Editing a minibinder against a YchJ-like domain

The target is a YchJ-like middle NTF2-like domain-containing protein from Gammaproteobacteria, possibly just one domain of it: MLCPCGSSLSFNACCQLYITQQVLAKTPELLMRSRFSAYATKNGQYIFETYGTAQRLKQSINEIQSWADECSWIALTIHHSDETTVEFSAYYIVDNTLCELREKSNFTMEQNQWRYIDGQIIVHNEIRKVNRNDLCPCNNYPTAWSVKKGKKFKHCCAK

The starting binder has 63 residues: DLMERLKGAGSDLNLAFHLLLRRVRKKLEKALENGGDPEKLKEIKEEYKEVMEYMEKKVKEFQ

Here is the predicted structure of the unmutated complex.
């Protein structure tokens, strides 16, 4: 399986290393990629643990897990990143509706580990409905983690 | 206003509110397509108020 984050590496050679805590993410961009991959692989614990300490206390693992489970996670696009911020778009499907969430996210270092703090939402829109027999929307995005040209949505990202 | 404060609360909270509001919106659309039964519309209005109260509470926890 290619990594959901769009690195073109296999998942087990990419974000799985971060999610299983074998390697620490060295940059905000790597942390953001790993958090998206955790959403796509339904790992609410990793999403919870990678919040900053103060923010984590205000989160519920069960709620985070429910949000991850409800959506099909299609693609991640990194628009810009610097020392402490990442601007990204996450594309996801809920109830056969393709959505874009674009955020400029803030990160900080806590105990030598990057943590997600908060961010400013730039876009959160419903793009269009996707019929089960349509070509899968993942064919329209630069992320290659589920590139299967010619596959219908029901046989690709709808599962 | 709550929606403006929500823009600064981060992507995870924004996702959660989108999903909750979407559930309410779908129920409203279906109820209106089915003739707009007043009892159903009242139940949906109450659910919307509960979602807004939850959203307000969560946004305050982040500020």
């Amino acid at each position: 399986m290619l990594c959901p984050c769009g690195s073109s590496l296999s998942f087990n050679a990419c974000c799985q290393l971060y999610i299983t805590q074998q390697v620490l993410a060295k940059t905000p961009e790597l942390l953001m990629r790993s958090r998206f991959s955790a959403y796509a692989t339904k790992n609410g614990q990793y999403i919870f643990e990678t919040y900053g300490t103060a923010q984590r206390l205000k989160q519920s693992i069960n709620e985070i897990q429910s949000w991850a489970d409800e959506c099909s996670w299609i693609a991640l696009t990194i628009h810009h990143s610097d020392e402490t911020t990442v601007e990204f778009s996450a594309y996801y499907i809920v109830d056969n509706t393709l959505c874009e969430l674009r955020e400029k996210s803030n990160f900080t270092m806590e105990q030598n580990q990057w943590r997600y703090i908060d961010g400013q939402i730039i876009v959160h829109n419903e793009i269009r409905k996707v019929n089960r027999n349509d070509l899968c929307p993942c064919n329209n995005y630069p992320t290659a983690w589920s590139v299967k040209k010619g596959k219908k949505f029901k046989h690709c990202c709808a599962k | 206003d709550l929606m403006e404060r929500l823009k600064g609360a981060g992507s995870d909270l924004n996702l959660a509110f989108h999903l909750l509001l979407r559930r309410v919106r779908k129920k409203l659309e279906k109820a209106l397509e089915n003739g707009g039964d007043p009892e159903k519309l009242k139940e949906i209005k109450e659910e919307y108020k509960e979602v807004m109260e939850y959203m307000e509470k969560k946004v305050k926890e982040f500020q």

The site spans target helices and strands. The binder's second helix lies against target Trp67, Trp73, Tyr92 and Val94, flanked by acidic Glu70, Asp95 and Glu126. The end of its first helix and the following loop pair with the target backbone at Gly119 and Ile121, while its third helix reaches target Lys58 and Glu63.

All structures and binding outcomes here are computed predictions, and none has been measured. Each step edits the current lead, initially the starting binder, and is compared with it. Edited residues belong to the binder, and their contact partners to the target.

Step 1. Do H18L and R22F confer improved recognition of the target?

Result: No, predicted recognition worsens. In the second helix, His18 rests against Tyr92, His124 and Glu126, while Arg22 touches Val94 and forms salt bridges with Asp95 and Glu126. The variant cannot be placed reliably. Hydrophobic replacements of these shapes may fit this partly acidic surface poorly, and both are dropped.

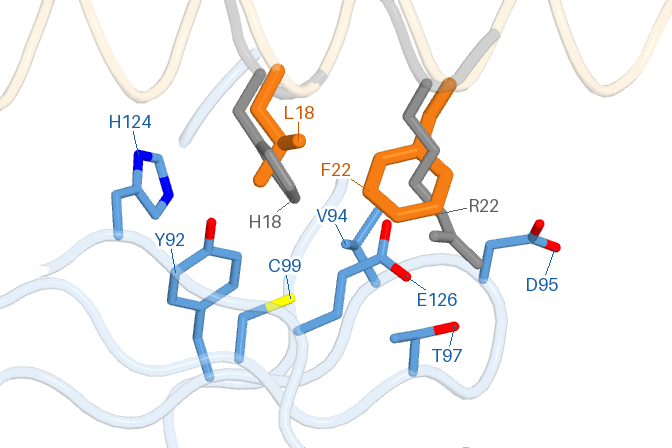
H18L and R22F near target Tyr92, Val94, Asp95 and Glu126, with old side chains gray, new ones orange and target residues blue. Only one of the repeated predictions is pictured each time, with dashes for its possible hydrogen bonds; the discussion ignores those that don't recur across predictions.

Step 2. Quick question: do L15V and F62L make the binder bind better?

Result: No, predicted binding stays about the same. Val15, in the second helix, meets Trp73 and Tyr92 just as leucine does, so a shorter hydrophobic side chain seems sufficient. Position 62, ending the third helix, only grazes the target before and after. The current lead stays.

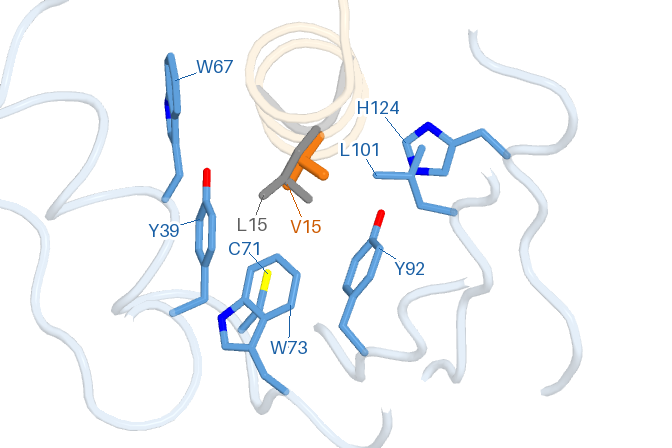
L15V beside target Trp73 and Tyr92.

Step 3. Is the S11K, Y54R variant better, worse or a tie?

Result: Worse, as predicted by the model. Ser11 starts the second helix, tucked against Leu101 and hydrogen bonded to Glu103 and Tyr116. Tyr54, in the third helix, hydrogen bonds to Glu63. Positive charges near glutamates look attractive, yet no dependable pose emerges, perhaps because lysine overfills the serine's space. Neither edit is kept.

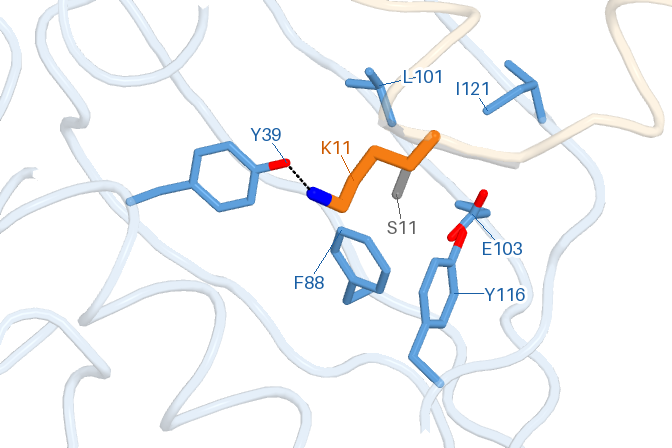
S11K among target Leu101, Glu103 and Tyr116.

Step 4. Do A16G and L19Y improve recognition of the target?

Result: No, computed recognition worsens. Midway along the second helix, Ala16 touches Trp67, and Leu19 nestles among Trp67, Glu70, Cys71 and Val94. The variant's placement is uncertain. Glycine removes a methyl group and tends to weaken helices, while tyrosine may crowd the leucine's niche. Both are discarded.

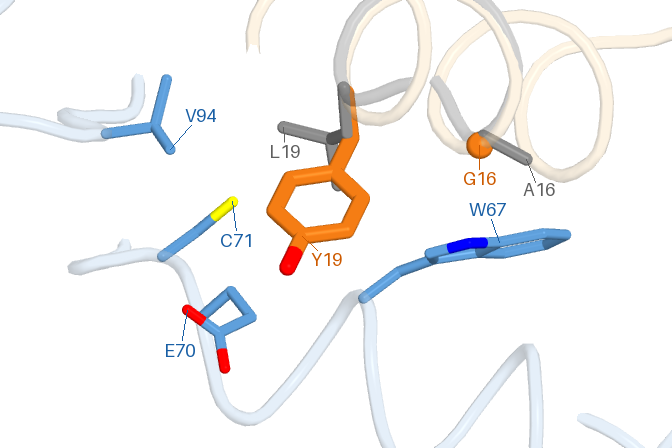
A16G and L19Y near target Trp67, Glu70, Cys71 and Val94.

Step 5. Do L15A and R22H make the binder bind better?

Result: No, it is predicted to bind far worse, with no trustworthy pose. Alanine probably reaches Trp73 and Tyr92 less well than leucine or valine. Histidine, like phenylalanine earlier, puts a rigid ring where flexible Arg22 meets Val94. Either could be responsible, and neither is kept.

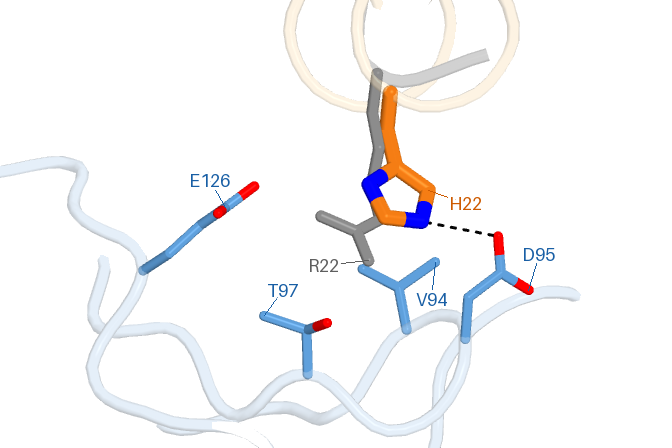
R22H near target Val94, Asp95 and Glu126.

Step 6. Which tag fits D12P with E61L: better, worse or tie?

Result: Better, in the prediction. Asp12 has a salt bridge with Arg35 and hydrogen bonds to Tyr39 and Tyr51. Pro12 gives these up and lies against Tyr51 and Tyr116. Proline suits a helix's first turn, and its ring plausibly complements these aromatics. In the third helix, Leu61 keeps the glutamate's packing and backbone hydrogen bond with target Lys58, and binder Tyr54 now also leans on Glu63. The credit cannot be divided, and both edits enter the current lead.

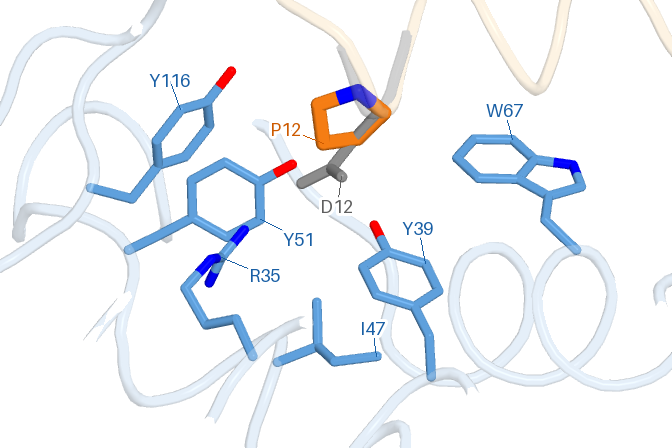
D12P among target Arg35, Tyr39, Tyr51 and Tyr116.

Step 7. Do A9F and N14I confer improved recognition?

Result: No, predicted recognition declines. At the end of the first helix, Phe9 only brushes Asp118 and Gly119, as alanine does. In the second helix, Ile14 keeps the asparagine's contact with Ile121 and adds His124. These contacts do not explain the decline, and the current lead stands.

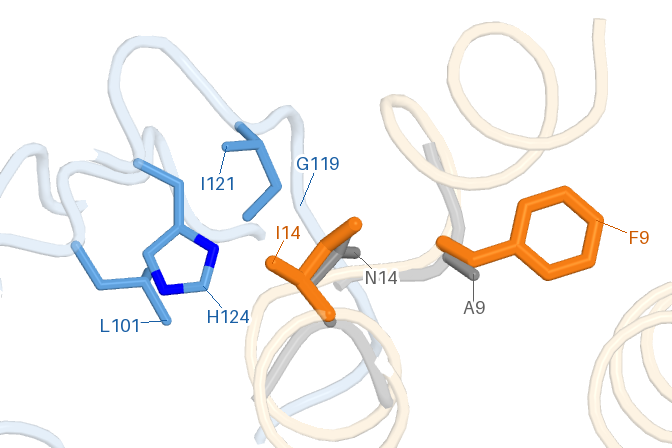
A9F and N14I near target Gly119, Ile121 and His124.

Step 8. Quick question: do P12K and R25Y strengthen binding?

Result: No, modelled binding is far worse. Lys12 leaves the proline's place on Tyr51 and Tyr116 and only skims Ile121. Further along that helix, Tyr25 finds no lasting partner to replace the arginine's salt bridge with Glu126. The binder shifts, gaining a hydrogen bond from its Leu13 backbone to His124 but losing its backbone pairing with Gly119 and Ile121. Both edits are dropped.

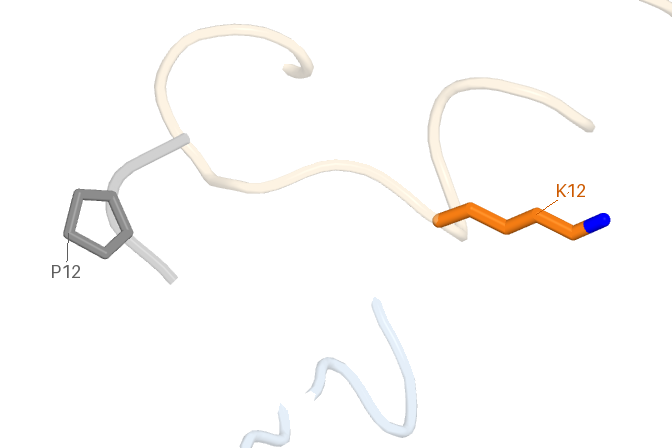
P12K, with the old binder overlaid on the new pose and no target residue close enough to draw.

Step 9. Is the Y54K, L61I variant better, worse or a tie?

Result: Worse, by a wide predicted margin. Tyr54 both hydrogen bonds to and rests on Glu63, whereas Lys54 holds no steady contact despite its complementary charge. Ile61 still touches target Lys58 but loses the backbone hydrogen bond. The binder again moves and unpairs from Gly119 and Ile121, suggesting that third-helix edits can disturb distant contacts. Neither is kept.

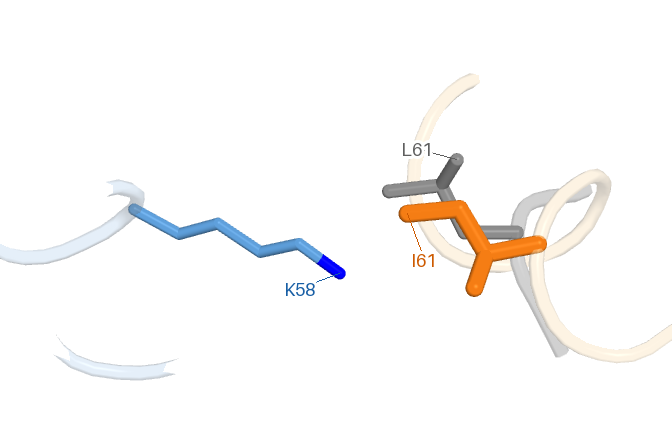
L61I beside target Lys58, with the old binder overlaid on the new pose.

Step 10. Do L19M and L61I improve recognition of the target?

Result: No, computed recognition worsens greatly. Met19 retains Trp67, Glu70 and Cys71 but loses Val94, which branched leucine reaches. Ile61 keeps both its packing and its backbone bond with target Lys58 this time. The missing Val94 contact may matter, but L61I now appears in two poor variants and could also be responsible. Both are discarded.

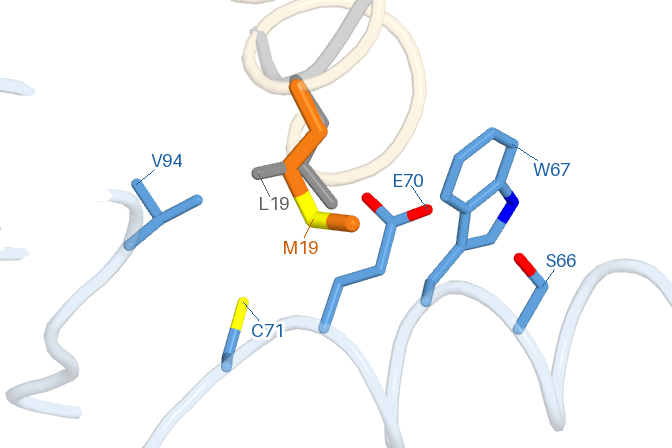
L19M among target Trp67, Glu70, Cys71 and Val94.

Step 11. Do A16F and L19F make the binder bind better?

Result: No, it is expected to bind far worse, and it cannot be positioned reliably. Ala16 and Leu19 sit one helical turn apart, both against Trp67. Two added rings probably need more room than this surface offers. The current lead is unchanged.

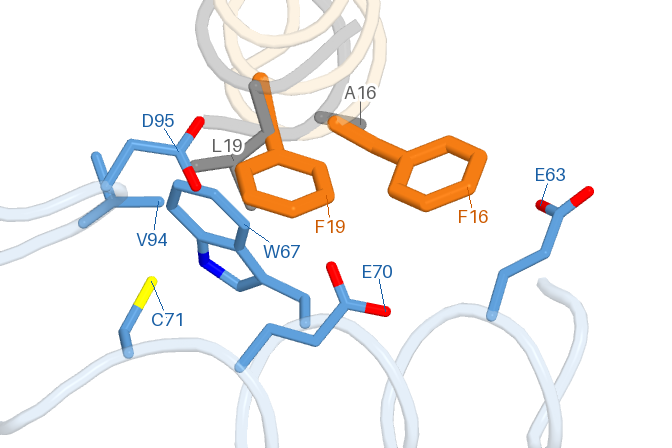
A16F and L19F near target Trp67, Glu70 and Val94.

Step 12. Which tag fits H18V with L61Y: better, worse or tie?

Result: Worse, according to the prediction. Val18 keeps the histidine's contact with His124 but not with Glu126, which may prefer a polar neighbour. Tyr61 touches target Lys58 without the backbone hydrogen bond. The binder slides, so its Ser11 pairs with Gly119 in place of its Gly10, and its Lys7 unpairs from Ile121. Neither edit stays.

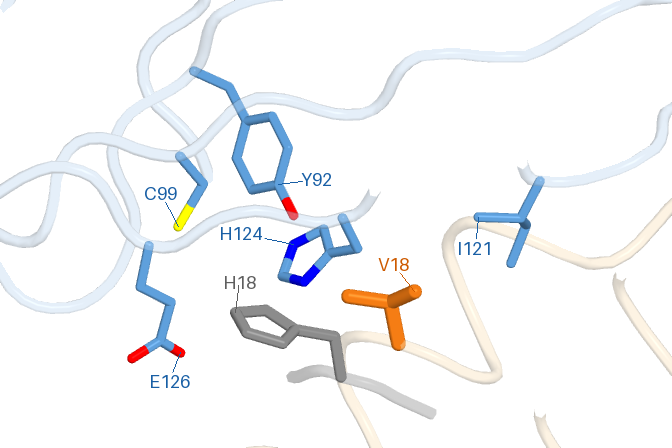
H18V near target Tyr92, His124 and Glu126.

Step 13. Do K7T and L61W confer improved recognition?

Result: No, predicted recognition worsens. Thr7, in the first helix, preserves the lysine's backbone pairing with Ile121 and adds packing there. Trp61 still rests on target Lys58 but loses the backbone hydrogen bond. A large ring may suit position 61 less well than leucine, though the edits are not separated. Both are dropped.

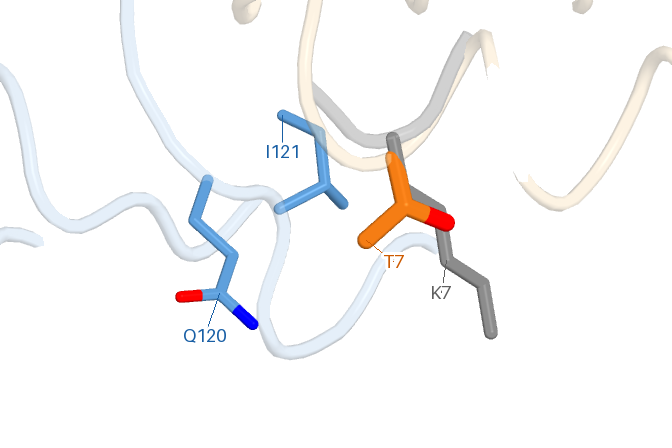
K7T beside target Gln120 and Ile121.

Step 14. Quick question: do R22V and E47A make the binder bind better?

Result: Yes, predicted binding goes up. Val22 gives up the arginine's salt bridges with Asp95 and Glu126 and its hydrogen bond to Thr97, and settles against Val94 and Asp95. Binder Arg25 gains a salt bridge with Asp95 and binder Arg23 a hydrogen bond to Ser66, although binder Glu29 comes near the like-charged Asp95. Position 22 thus seems to need no charge, and a compact side chain may fit where rings do not. Position 47, in the third helix, has no steady target contact either way, but E47A could help indirectly by favoring the helix. Both edits join the current lead.

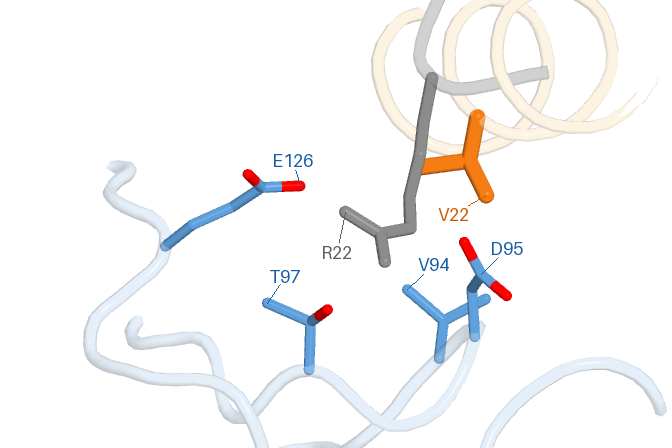
R22V near target Val94, Asp95, Thr97 and Glu126.

Step 15. Is the S11R, F62Q variant better, worse or a tie?

Result: Worse, and by a large computed margin, with no reliable pose. Arginine, like lysine earlier, may be too long for the space Ser11 occupies between Leu101, Glu103 and Tyr116. Glutamine also removes the Phe62 ring, which now rests on target Lys58. Neither is kept.

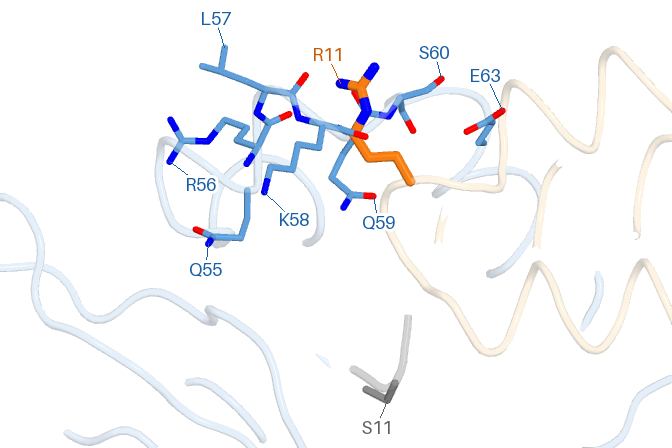
S11R near target Gln55, Lys58 and Glu63, with the variant overlaid on the earlier design's pose.

Step 16. Do G10R and R23N improve recognition of the target?

Result: No, modelled recognition is far worse, and the placement is uncertain. Gly10 sits in the loop that pairs with Gly119, where a side chain might clash or restrict the backbone. In the second helix, neutral asparagine cannot reproduce the salt bridge from Arg23 to Glu70. Both edits are discarded.

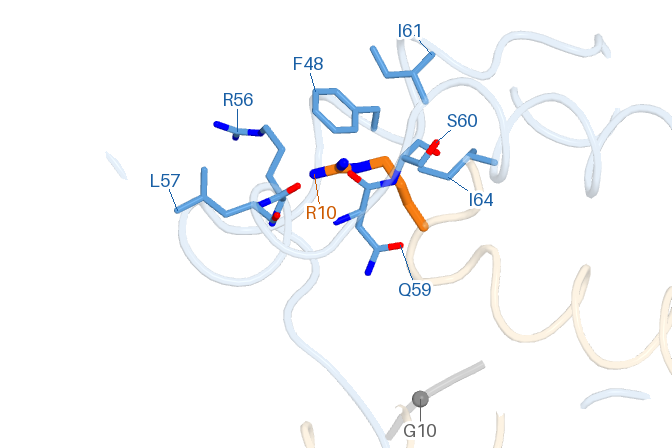
G10R near target Arg56, Gln59 and Ile61, with the variant overlaid on the earlier design's pose.

Step 17. Do A9R and L19Y make the binder bind better?

Result: No, it is predicted to bind far worse, again without a dependable pose. Ala9 hardly meets Gly119, so it has little contact to lose. Tyrosine at 19 fares poorly with a second partner edit, supporting the inference that a ring crowds the niche between Trp67 and Val94. The current lead stays.

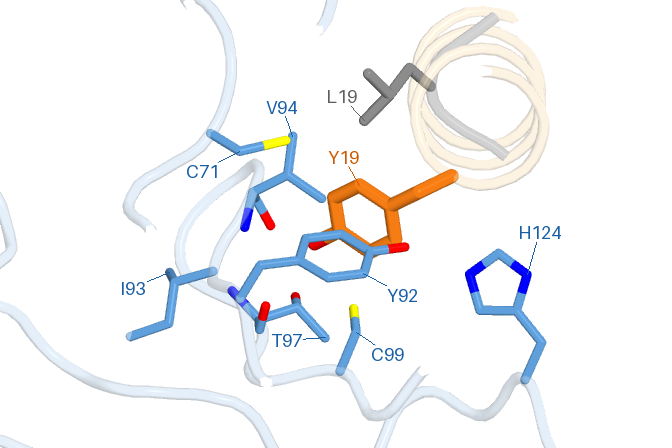
L19Y near target Cys71, Tyr92 and Val94, with the variant overlaid on the earlier design's pose.

Step 18. Which tag fits R23K with F62M: better, worse or tie?

Result: Better, as computed. Lys23 keeps the salt bridge with Glu70 and gives up the hydrogen bond to Ser66. Flexible Met62 lies along both Gln55 and Lys58 of the target, where phenylalanine rests only on the latter. The binder's own Lys58 loses a hydrogen bond to the backbone of target Lys58. Broader packing with the charge preserved may explain the gain, and both edits are carried forward.

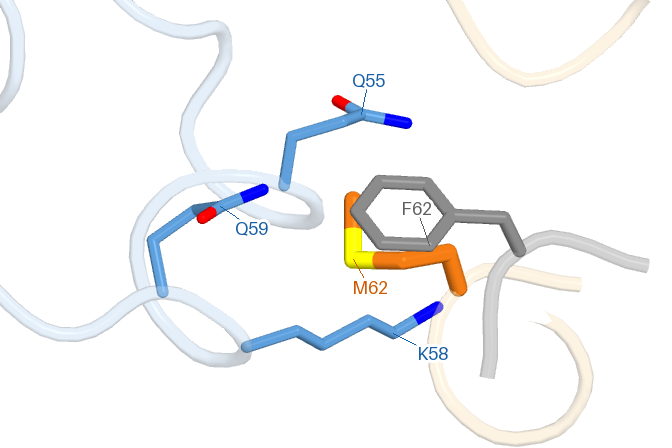
F62M beside target Gln55, Lys58 and Gln59.

Step 19. Do K7L and N14S confer improved recognition?

Result: No, predicted recognition worsens greatly, and no convincing pose remains. Lys7 and Asn14 both lie against Ile121, and the Lys7 backbone hydrogen bonds to Gln120 and Ile121. Leucine could in principle keep those bonds, so altered packing around Ile121 is a possible cause. Neither edit is kept.

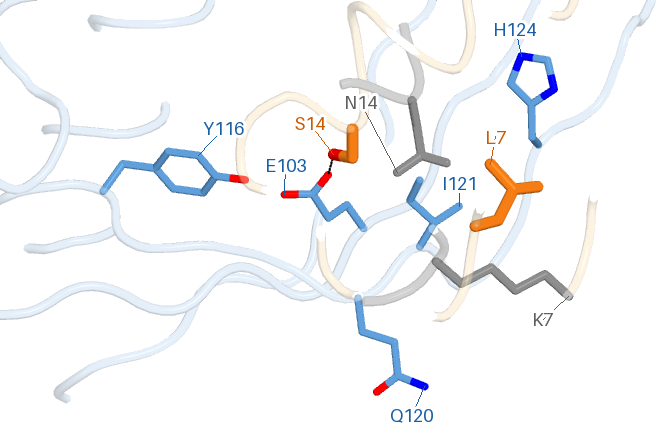
K7L and N14S near target Gln120, Ile121 and His124.

The best design overall comes from step 18 and carries D12P, R22V, R23K, E47A, E61L and F62M. It has a confidently modelled interface and is predicted to bind far better than the start. Its sequence is: DLMERLKGAGSPLNLAFHLLLVKVRKKLEKALENGGDPEKLKEIKEAYKEVMEYMEKKVKLMQ

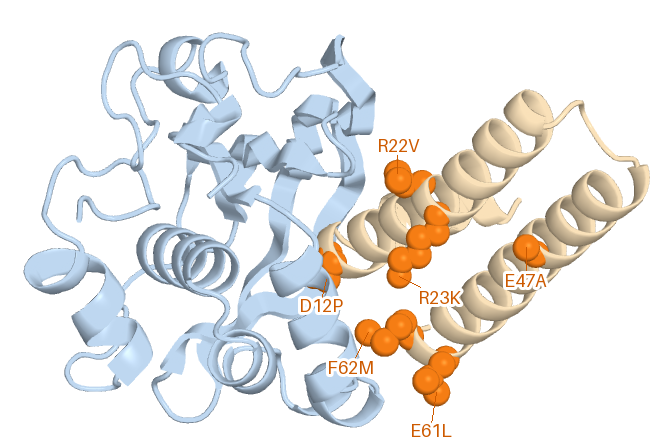
The final complex, with the target pale blue, the binder pale orange and side chains that differ from the start as orange spheres.

What does this target want from a binder? Because the edits come in pairs, preferences at single positions remain inferences. The predictions favor a closely fitted second helix: small, polar Ser11 at target Glu103 and Tyr116, Pro12 against the tyrosines, leucine or valine at 15 on Trp73 and Tyr92, Ala16 on Trp67, Leu19 between Trp67 and Val94, and compact Val22 on Val94. Binder His18 supplies a polar ring that hydrogen bonds to Glu126 in the final model, while binder Lys23, Arg25 and Lys26 offer positive charges to Glu70, Glu126 and Asp95 respectively.

On one side, the predictions favor keeping binder Lys7, Gly10 and Asn14 along the target strand at Gly119 and Ile121. On the other, they favor binder Tyr54 and Lys58 facing Glu63, with Leu61 and Met62 against target Lys58. They disfavor long basic side chains at binder positions 10 to 12, rings at 16, 19, 22 and 61, aliphatic replacements for His18, and changes that pull the backbone away from the target strand.